# Mutations in a minibinder against an actinomycete DUF664 protein

Proline is the signature residue of this site on a DUF664 domain-containing protein from Actinomycetes. It recurs along a target loop that also carries several aspartates, so nonpolar rings and negative charges lie close together. The binder is a helical miniprotein of 70 residues. All structures and outcomes here reflect how a prediction model sees the interface, and none comes from an experiment.

Target sequence: MTHRHEDAPADEAGHGSEPSADDETRAMLLAWLGSKRRHVLAQVEAMTPEDRRTARLPSGWTPLGLVQHLTVDVERFWFAHTLAGEDVDLPEGYAGWQVAAVEDGGPHDQAVLDGYRHECVHSDEVATSLDLDDPPTRPAELPYSSLHEVLLHVLVETATHAGHLDAVRELADGGQRLVLDAPTQP

Starting binder: DREEREEFYLRQLDRYGDKLESILKDFDDYADSDGEGSEEELQALLRRFISFMRRFRRFLEIMWDDMFGR

Structure prediction before any mutation:
Amino acid sequence: MTHRHEDAPADEAGHGSEPSADDETRAMLLAWLGSKRRHVLAQVEAMTPEDRRTARLPSGWTPLGLVQHLTVDVERFWFAHTLAGEDVDLPEGYAGWQVAAVEDGGPHDQAVLDGYRHECVHSDEVATSLDLDDPPTRPAELPYSSLHEVLLHVLVETATHAGHLDAVRELADGGQRLVLDAPTQP
Amino acid sequence: DREEREEFYLRQLDRYGDKLESILKDFDDYADSDGEGSEEELQALLRRFISFMRRFRRFLEIMWDDMFGR
């Protein structure tokens, strides 16, 4: 992690010198989410370009498509769109899973992975600008009431997909990963 | 479902009200700090209030468009 929440040094030096329990809970959830985001990226980066685009389960998703799905249907949808109320482009249905056909897979793969990284940075900016109990700006089919509930949902979904990638990675090249991963300090 | 969306908006209005009360309390505490409050603390409180008002305005726009603009 190249950097953390340095944009608020006054909070650390100012009135109320100790972080609140809510601040600590938010930081812990973001650290766990960061751990699972890195888990996803590490598995896809370890695959060959060919494996990144191969569906190995009957459900038909590809590892690269899963990263794009996490980018637009999970990170952008919950943080930029739902919590922050931003006007953003969202795919319909399962379109977020579909990665465009390209002539040069290497640069395209990197663009998809970097798009996920970029969206995750924005998600962290949104999350750190809110208190844990702050309400979302928009309703959703899953009508969570606060940043806290959204963070739990996104963490669970990202961890679940990391597990899906673990299984697909093992099928593709025999690579294995432990099911437990420690969060990185913020 | 319109009833579920209306319940969401009413619940979030309550949460915005609670948040406003919390921010006002923090301003009261700053005012009562016997001159010990710093300019940095005041600026942080002001930024919280402005950010809250911008989010609340955006929420009201979204709610209005969803409930009455269709």

In the starting complex, the binder's first helix lies against target P135, R138, P139 and S145 and reaches target D131 and D134. Its second helix meets target G85, D87, L130, D134, T137 and R138. Each variant is made from, and compared with, the best design so far, called the template. Mutations always refer to the binder.

(1) R55K with R58D, both in the second helix, is predicted to diminish binding. In the template, R55 rests on target L130 and forms a salt bridge with D134, while R58 pairs with target D87, hydrogen bonds to the G85 backbone and leans on T137. The variant cannot be placed on the target with confidence. An aspartate facing D87 would turn attraction into repulsion, but the shorter reach of K55 may also matter.

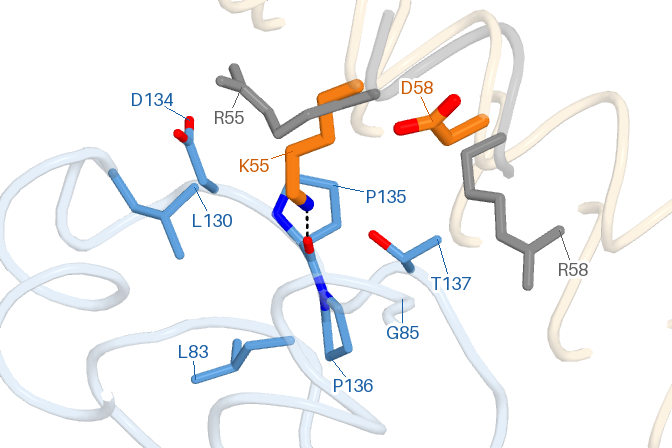
R55K and R58D near target L83, G85, L130, D134 and T137, with old side chains in gray, new ones in orange and target residues in blue. Dashes in these pictures mark polar contacts in a single prediction; some don't hold up in repeat predictions, and the text doesn't count them.

(2) Combining K19S in the first helix with R55A in the second is predicted to diminish binding sharply. Binder K19 forms salt bridges with target D131 and D134, and R55 also pairs with D134. Serine and alanine are short and uncharged, so neither can do this job, and no reliable pose emerges. The acidic patch probably needs positive partners, although the two losses cannot be weighed separately.

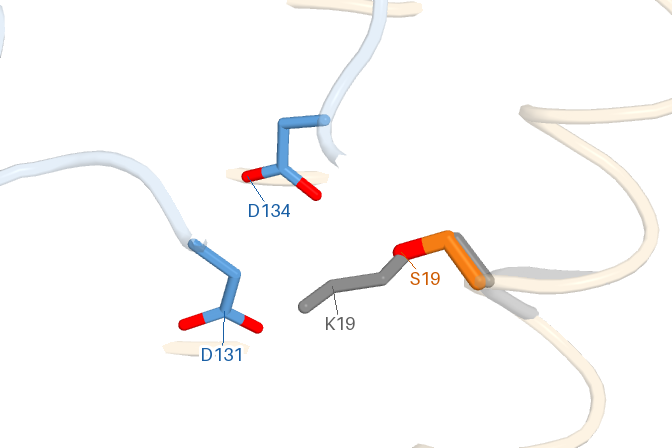
K19S beside target D131 and D134, with the variant laid onto the template's pose.

(3) R11L, in the first helix, is expected to diminish binding. The arginine only grazes target P143 and S145, yet with leucine the model no longer settles on a trustworthy complex. Such faint contacts do not explain the result. This peripheral position may prefer a polar or positive side chain.

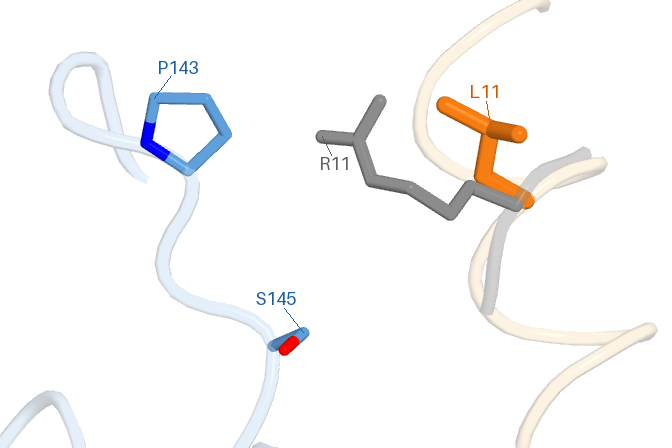
R11L next to target P143 and S145.

(4) Together, R11K, Y16F and S51Y are predicted to boost binding, and this variant becomes the template. K11 has no steady contact, and F16 sits on target P135 as the tyrosine did. In the second helix, Y51 reaches target S129 and L130, which the serine did not engage. Elsewhere, binder F8 gains target P143 and R55 gains hydrogen bonds to the backbone of target L83 and P135, while binder Q12 leaves P135. The new aromatic packing is a plausible source of the gain, but no variant tests it alone.

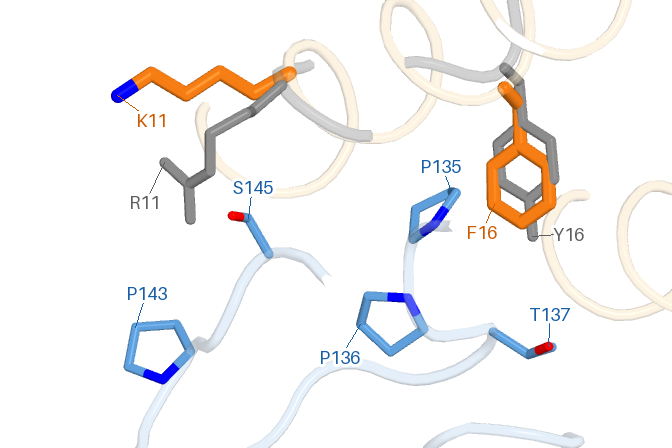
Y16F and R11K with target P135, P136, T137, P143 and S145.

(5) The single mutation R55Q is predicted to diminish binding. In the template, R55 hydrogen bonds to target T137 and the backbone of L83 and P135, packs against A84 and L130, and pairs with D134. Glutamine retains only A84 and T137. The pose shifts, and binder F8 loses target P143. Arginine's length and its charged, hydrogen-donating tip appear to tie together two separate stretches of the target in a way that a shorter, neutral amide cannot.

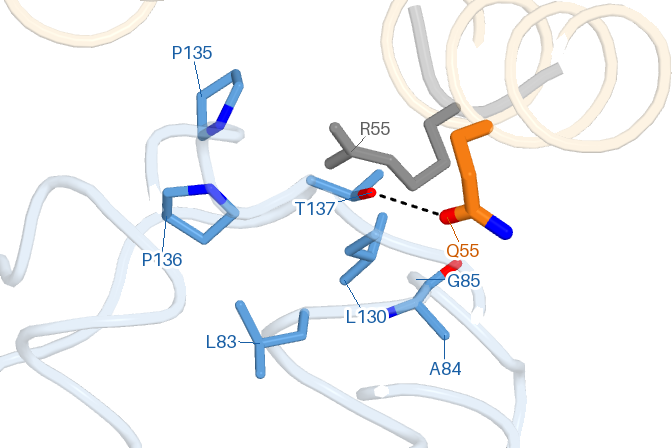
R55Q among target L83, A84, L130, P135 and T137.

(6) A large drop in predicted binding follows R15E with G37D. In the first helix, R15 lies against target P135 and S145 and hydrogen bonds to S145, whereas glutamate keeps only P135. Position 37, in the binder's loop, has no steady contact in either form. Binder R55 also loses its bond to the target L83 backbone, and a new salt bridge from K19 to target D133 does not compensate. The charge reversal near an acidic loop is the likelier cause, though both mutations add negative charge.

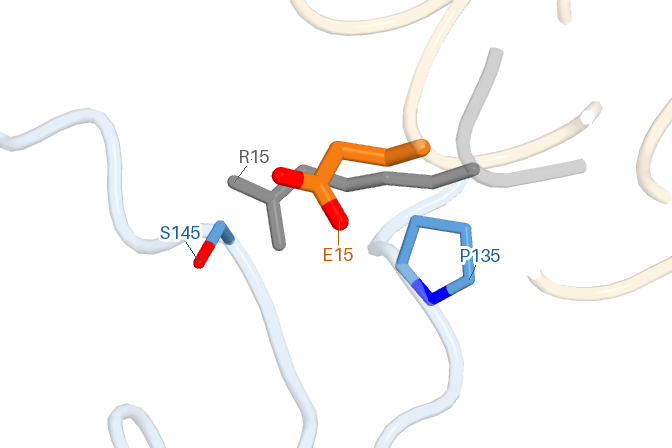
R15E beside target P135 and S145.

(7) F8W, in the first helix, is predicted to boost binding and is carried forward. Phenylalanine already packs against target R138, P139 and P143. Tryptophan keeps these, extends to P136 and hydrogen bonds to the backbone of P143 and Y144. Its broad ring system suits the proline surfaces, and its ring NH offers a donor that phenylalanine lacks, which together probably explain the gain. Nearby, binder R5 reaches target P139, Q12 bonds to S145 and R15 bonds to the D133 backbone, although binder R48 loses a salt bridge with target D131.

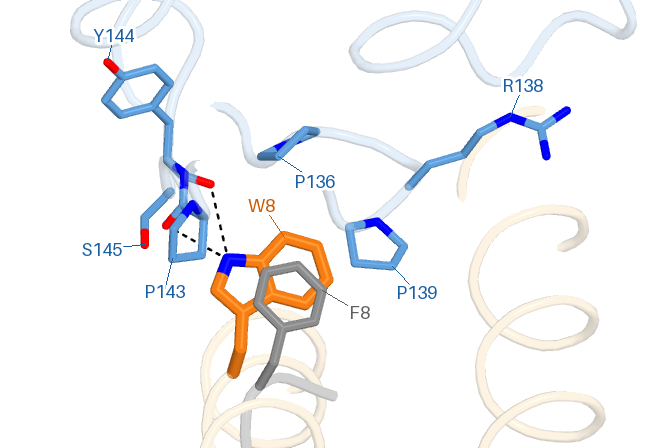
F8W with target P136, R138, P139, P143 and Y144.

(8) R15Y, E36W and R58Y in combination are expected to diminish binding greatly. Y15 exchanges the arginine's bonds to the backbone of target D133 and S145 for contacts with D134, while staying on P135. Y58 gives up target D87 and T137 and lies against G85 and E86. W36, in the binder's loop, stays clear of the target. The pose moves, and binder W8 loses target P136 and P143. Rigid, neutral rings seem poor substitutes for the flexible cations at 15 and 58, though the blame cannot be apportioned.

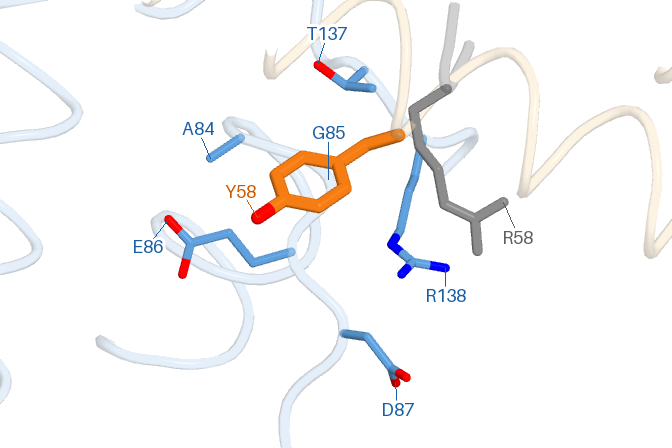
R58Y near target G85, E86, D87, T137 and R138.

(9) With I62L, predicted binding is essentially unchanged, and the template keeps isoleucine. Both residues, late in the second helix, rest against target R138. They are equal in size and similarly nonpolar, so this contact seems indifferent to where the side chain branches.

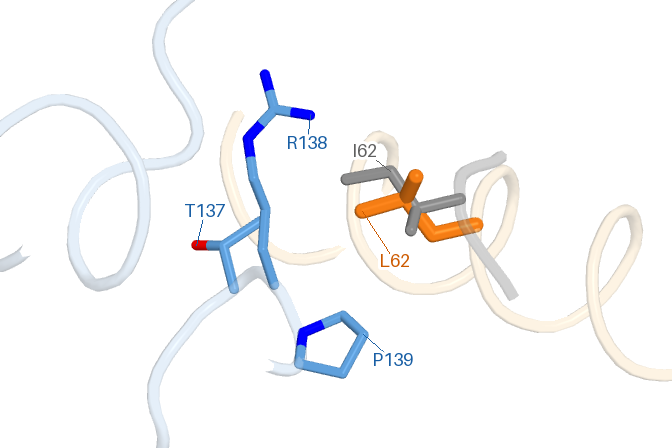
I62L next to target T137, R138 and P139.

(10) The set R15K, F16M and E41I is predicted to diminish binding. K15 preserves the bonds to the backbone of target D133 and S145 but no longer packs against S145. M16 still touches target P135, with a flexible chain in place of a flat ring. I41, in the second helix, loses the glutamate's hydrogen bond to target H15. Binder R55 also lets go of target L83 and A84. Several modest losses may add up, and none is isolated.

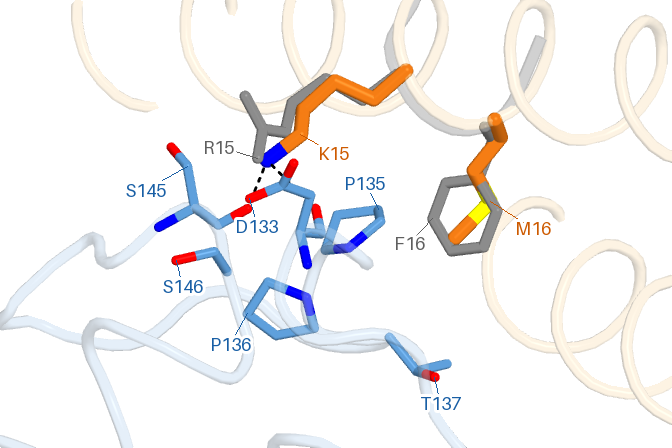
R15K and F16M with target D133, P135, T137 and S145.

(11) K11R, E41D and F59H together also diminish binding in the prediction. Position 11 goes from brushing target S145 to no steady contact, and D41 touches target H15 without the former hydrogen bond. In the second helix, F59 packs against target T137, whereas H59 hydrogen bonds to that residue's backbone. Binder R5 loses target P139. A polar bond may be a poor trade for phenylalanine's nonpolar packing, but the other mutations could contribute.

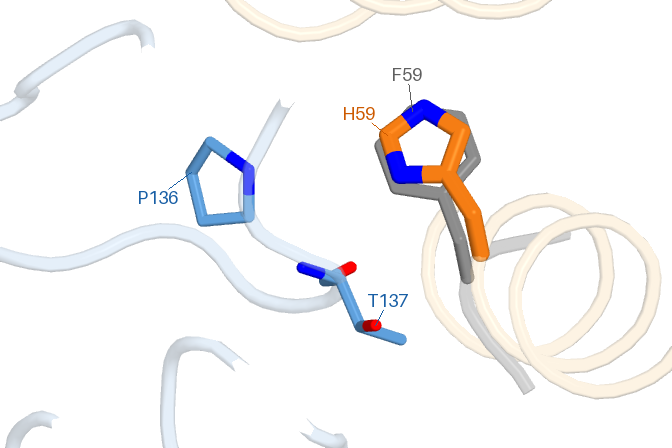
F59H beside target P136 and T137.

(12) F16A with R58A is predicted to diminish binding by a wide margin. A16 is too short to reach target P135, and A58 loses the salt bridge with target D87 and only skims T137. The return of the salt bridge between binder R48 and target D131 does not make up for this. Each helix gives up a contact, so either truncation or both may be responsible.

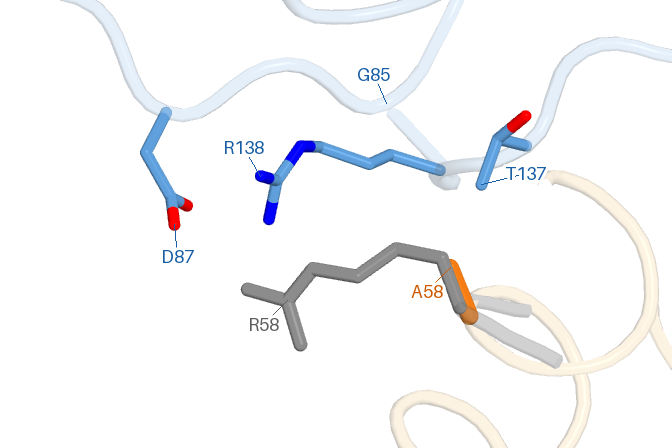
R58A near target G85, D87, T137 and R138.

(13) For F59W, the model predicts greatly diminished binding. Tryptophan packs against target T137 just as phenylalanine does, but binder W8 loses its bond to the target Y144 backbone and R55 loses target A84. The larger ring finds no new partner and may disturb the fit of its neighbors, although these small contact changes do not fully explain so large an effect.

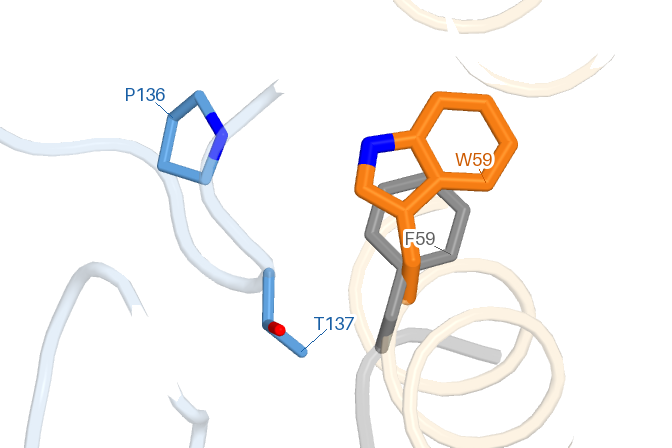
F59W beside target P136 and T137.

(14) R15K with R58K is predicted to boost binding, and the pair enters the template. K15 keeps target P135 and the backbone bonds to D133 and S145, losing only the packing on S145. K58 keeps the salt bridge with target D87 and the contact with T137, and it remains near the like charge of R138. Binder I62 gains target P139. Lysine may supply the same charge with less bulk, but the contacts barely change and do not show which mutation helps. R15K also appears in variant 10, so it does not guarantee a predicted gain.

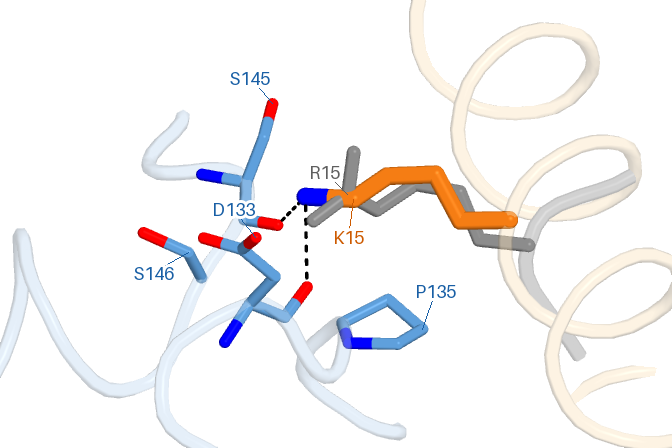
R15K with target D133, P135, S145 and S146.

(15) Q12N with F49L leaves predicted binding about level, and neither is kept. In the first helix, N12 reproduces the glutamine's packing against target P135 and S145 and its hydrogen bond to S145. Position 49, in the second helix, has no steady target contact with either side chain.

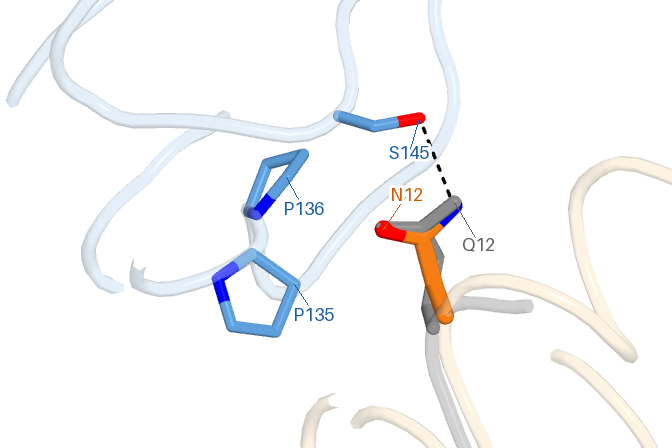
Q12N, from the variant that also carries F49L, near target P135, P136 and S145.

(16) Q12N alone makes no appreciable difference to predicted binding, so glutamine stays. The shorter amide again maintains the contacts with target P135 and S145. Either length evidently serves, and the previous result is unlikely to conceal opposing effects of its two mutations.

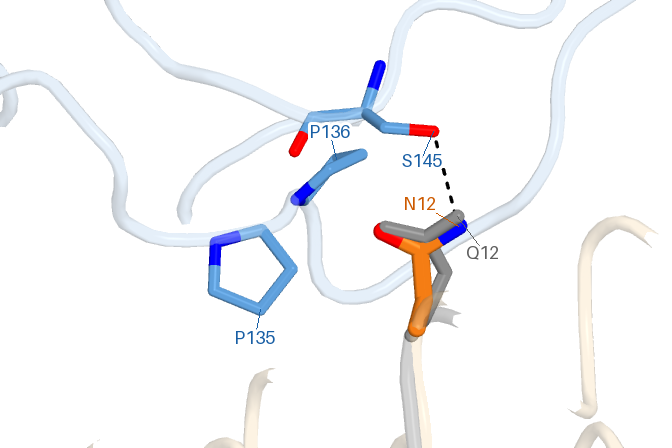
Q12N as a single mutation near target P135, P136 and S145.

The best design overall is variant 14, which carries F8W, R11K, R15K, Y16F, S51Y and R58K. Its interface is modelled with confidence, and it is predicted to bind far better than the starting design.

Final binder: DREEREEWYLKQLDKFGDKLESILKDFDDYADSDGEGSEEELQALLRRFIYFMRRFRKFLEIMWDDMFGR

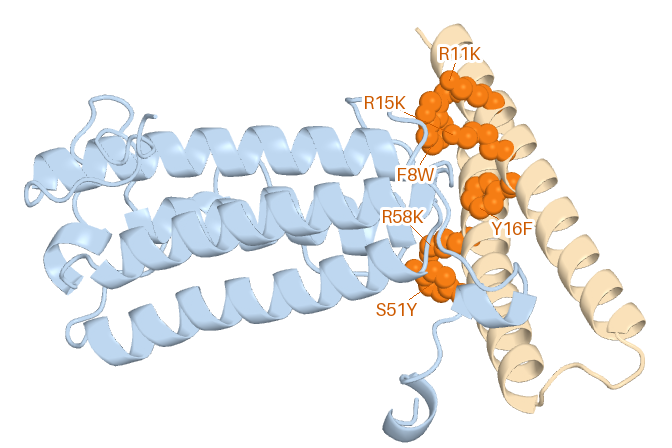
The final complex, with the target in pale blue, the binder in pale orange and side chains that differ from the start as orange spheres.

For this target, the predictions favor aromatic rings against the loop prolines and positive side chains near the aspartates. The clearest preferences are tryptophan at binder position 8, covering target P136, R138, P139 and P143 while bonding to the backbone, and arginine at 55, linking target L83 and A84 to L130, P135 and T137. Binder F16 on target P135, Y51 on S129 and L130, and F59 on T137 supply further packing. Evidence from combined mutations supports lysine at 15 for the backbone of target D133 and S145, at 19 for D131 and D134, and at 58 for D87. Position 12 accepts either amide, and 62 accepts isoleucine or leucine.

The predictions argue against acidic or aromatic residues at 15 and 58, truncation at 16, 19, 55 or 58, glutamine at 55 and leucine at 11. They also disfavor tryptophan at 59, which suggests that a larger ring helps only where it has new target surface to reach.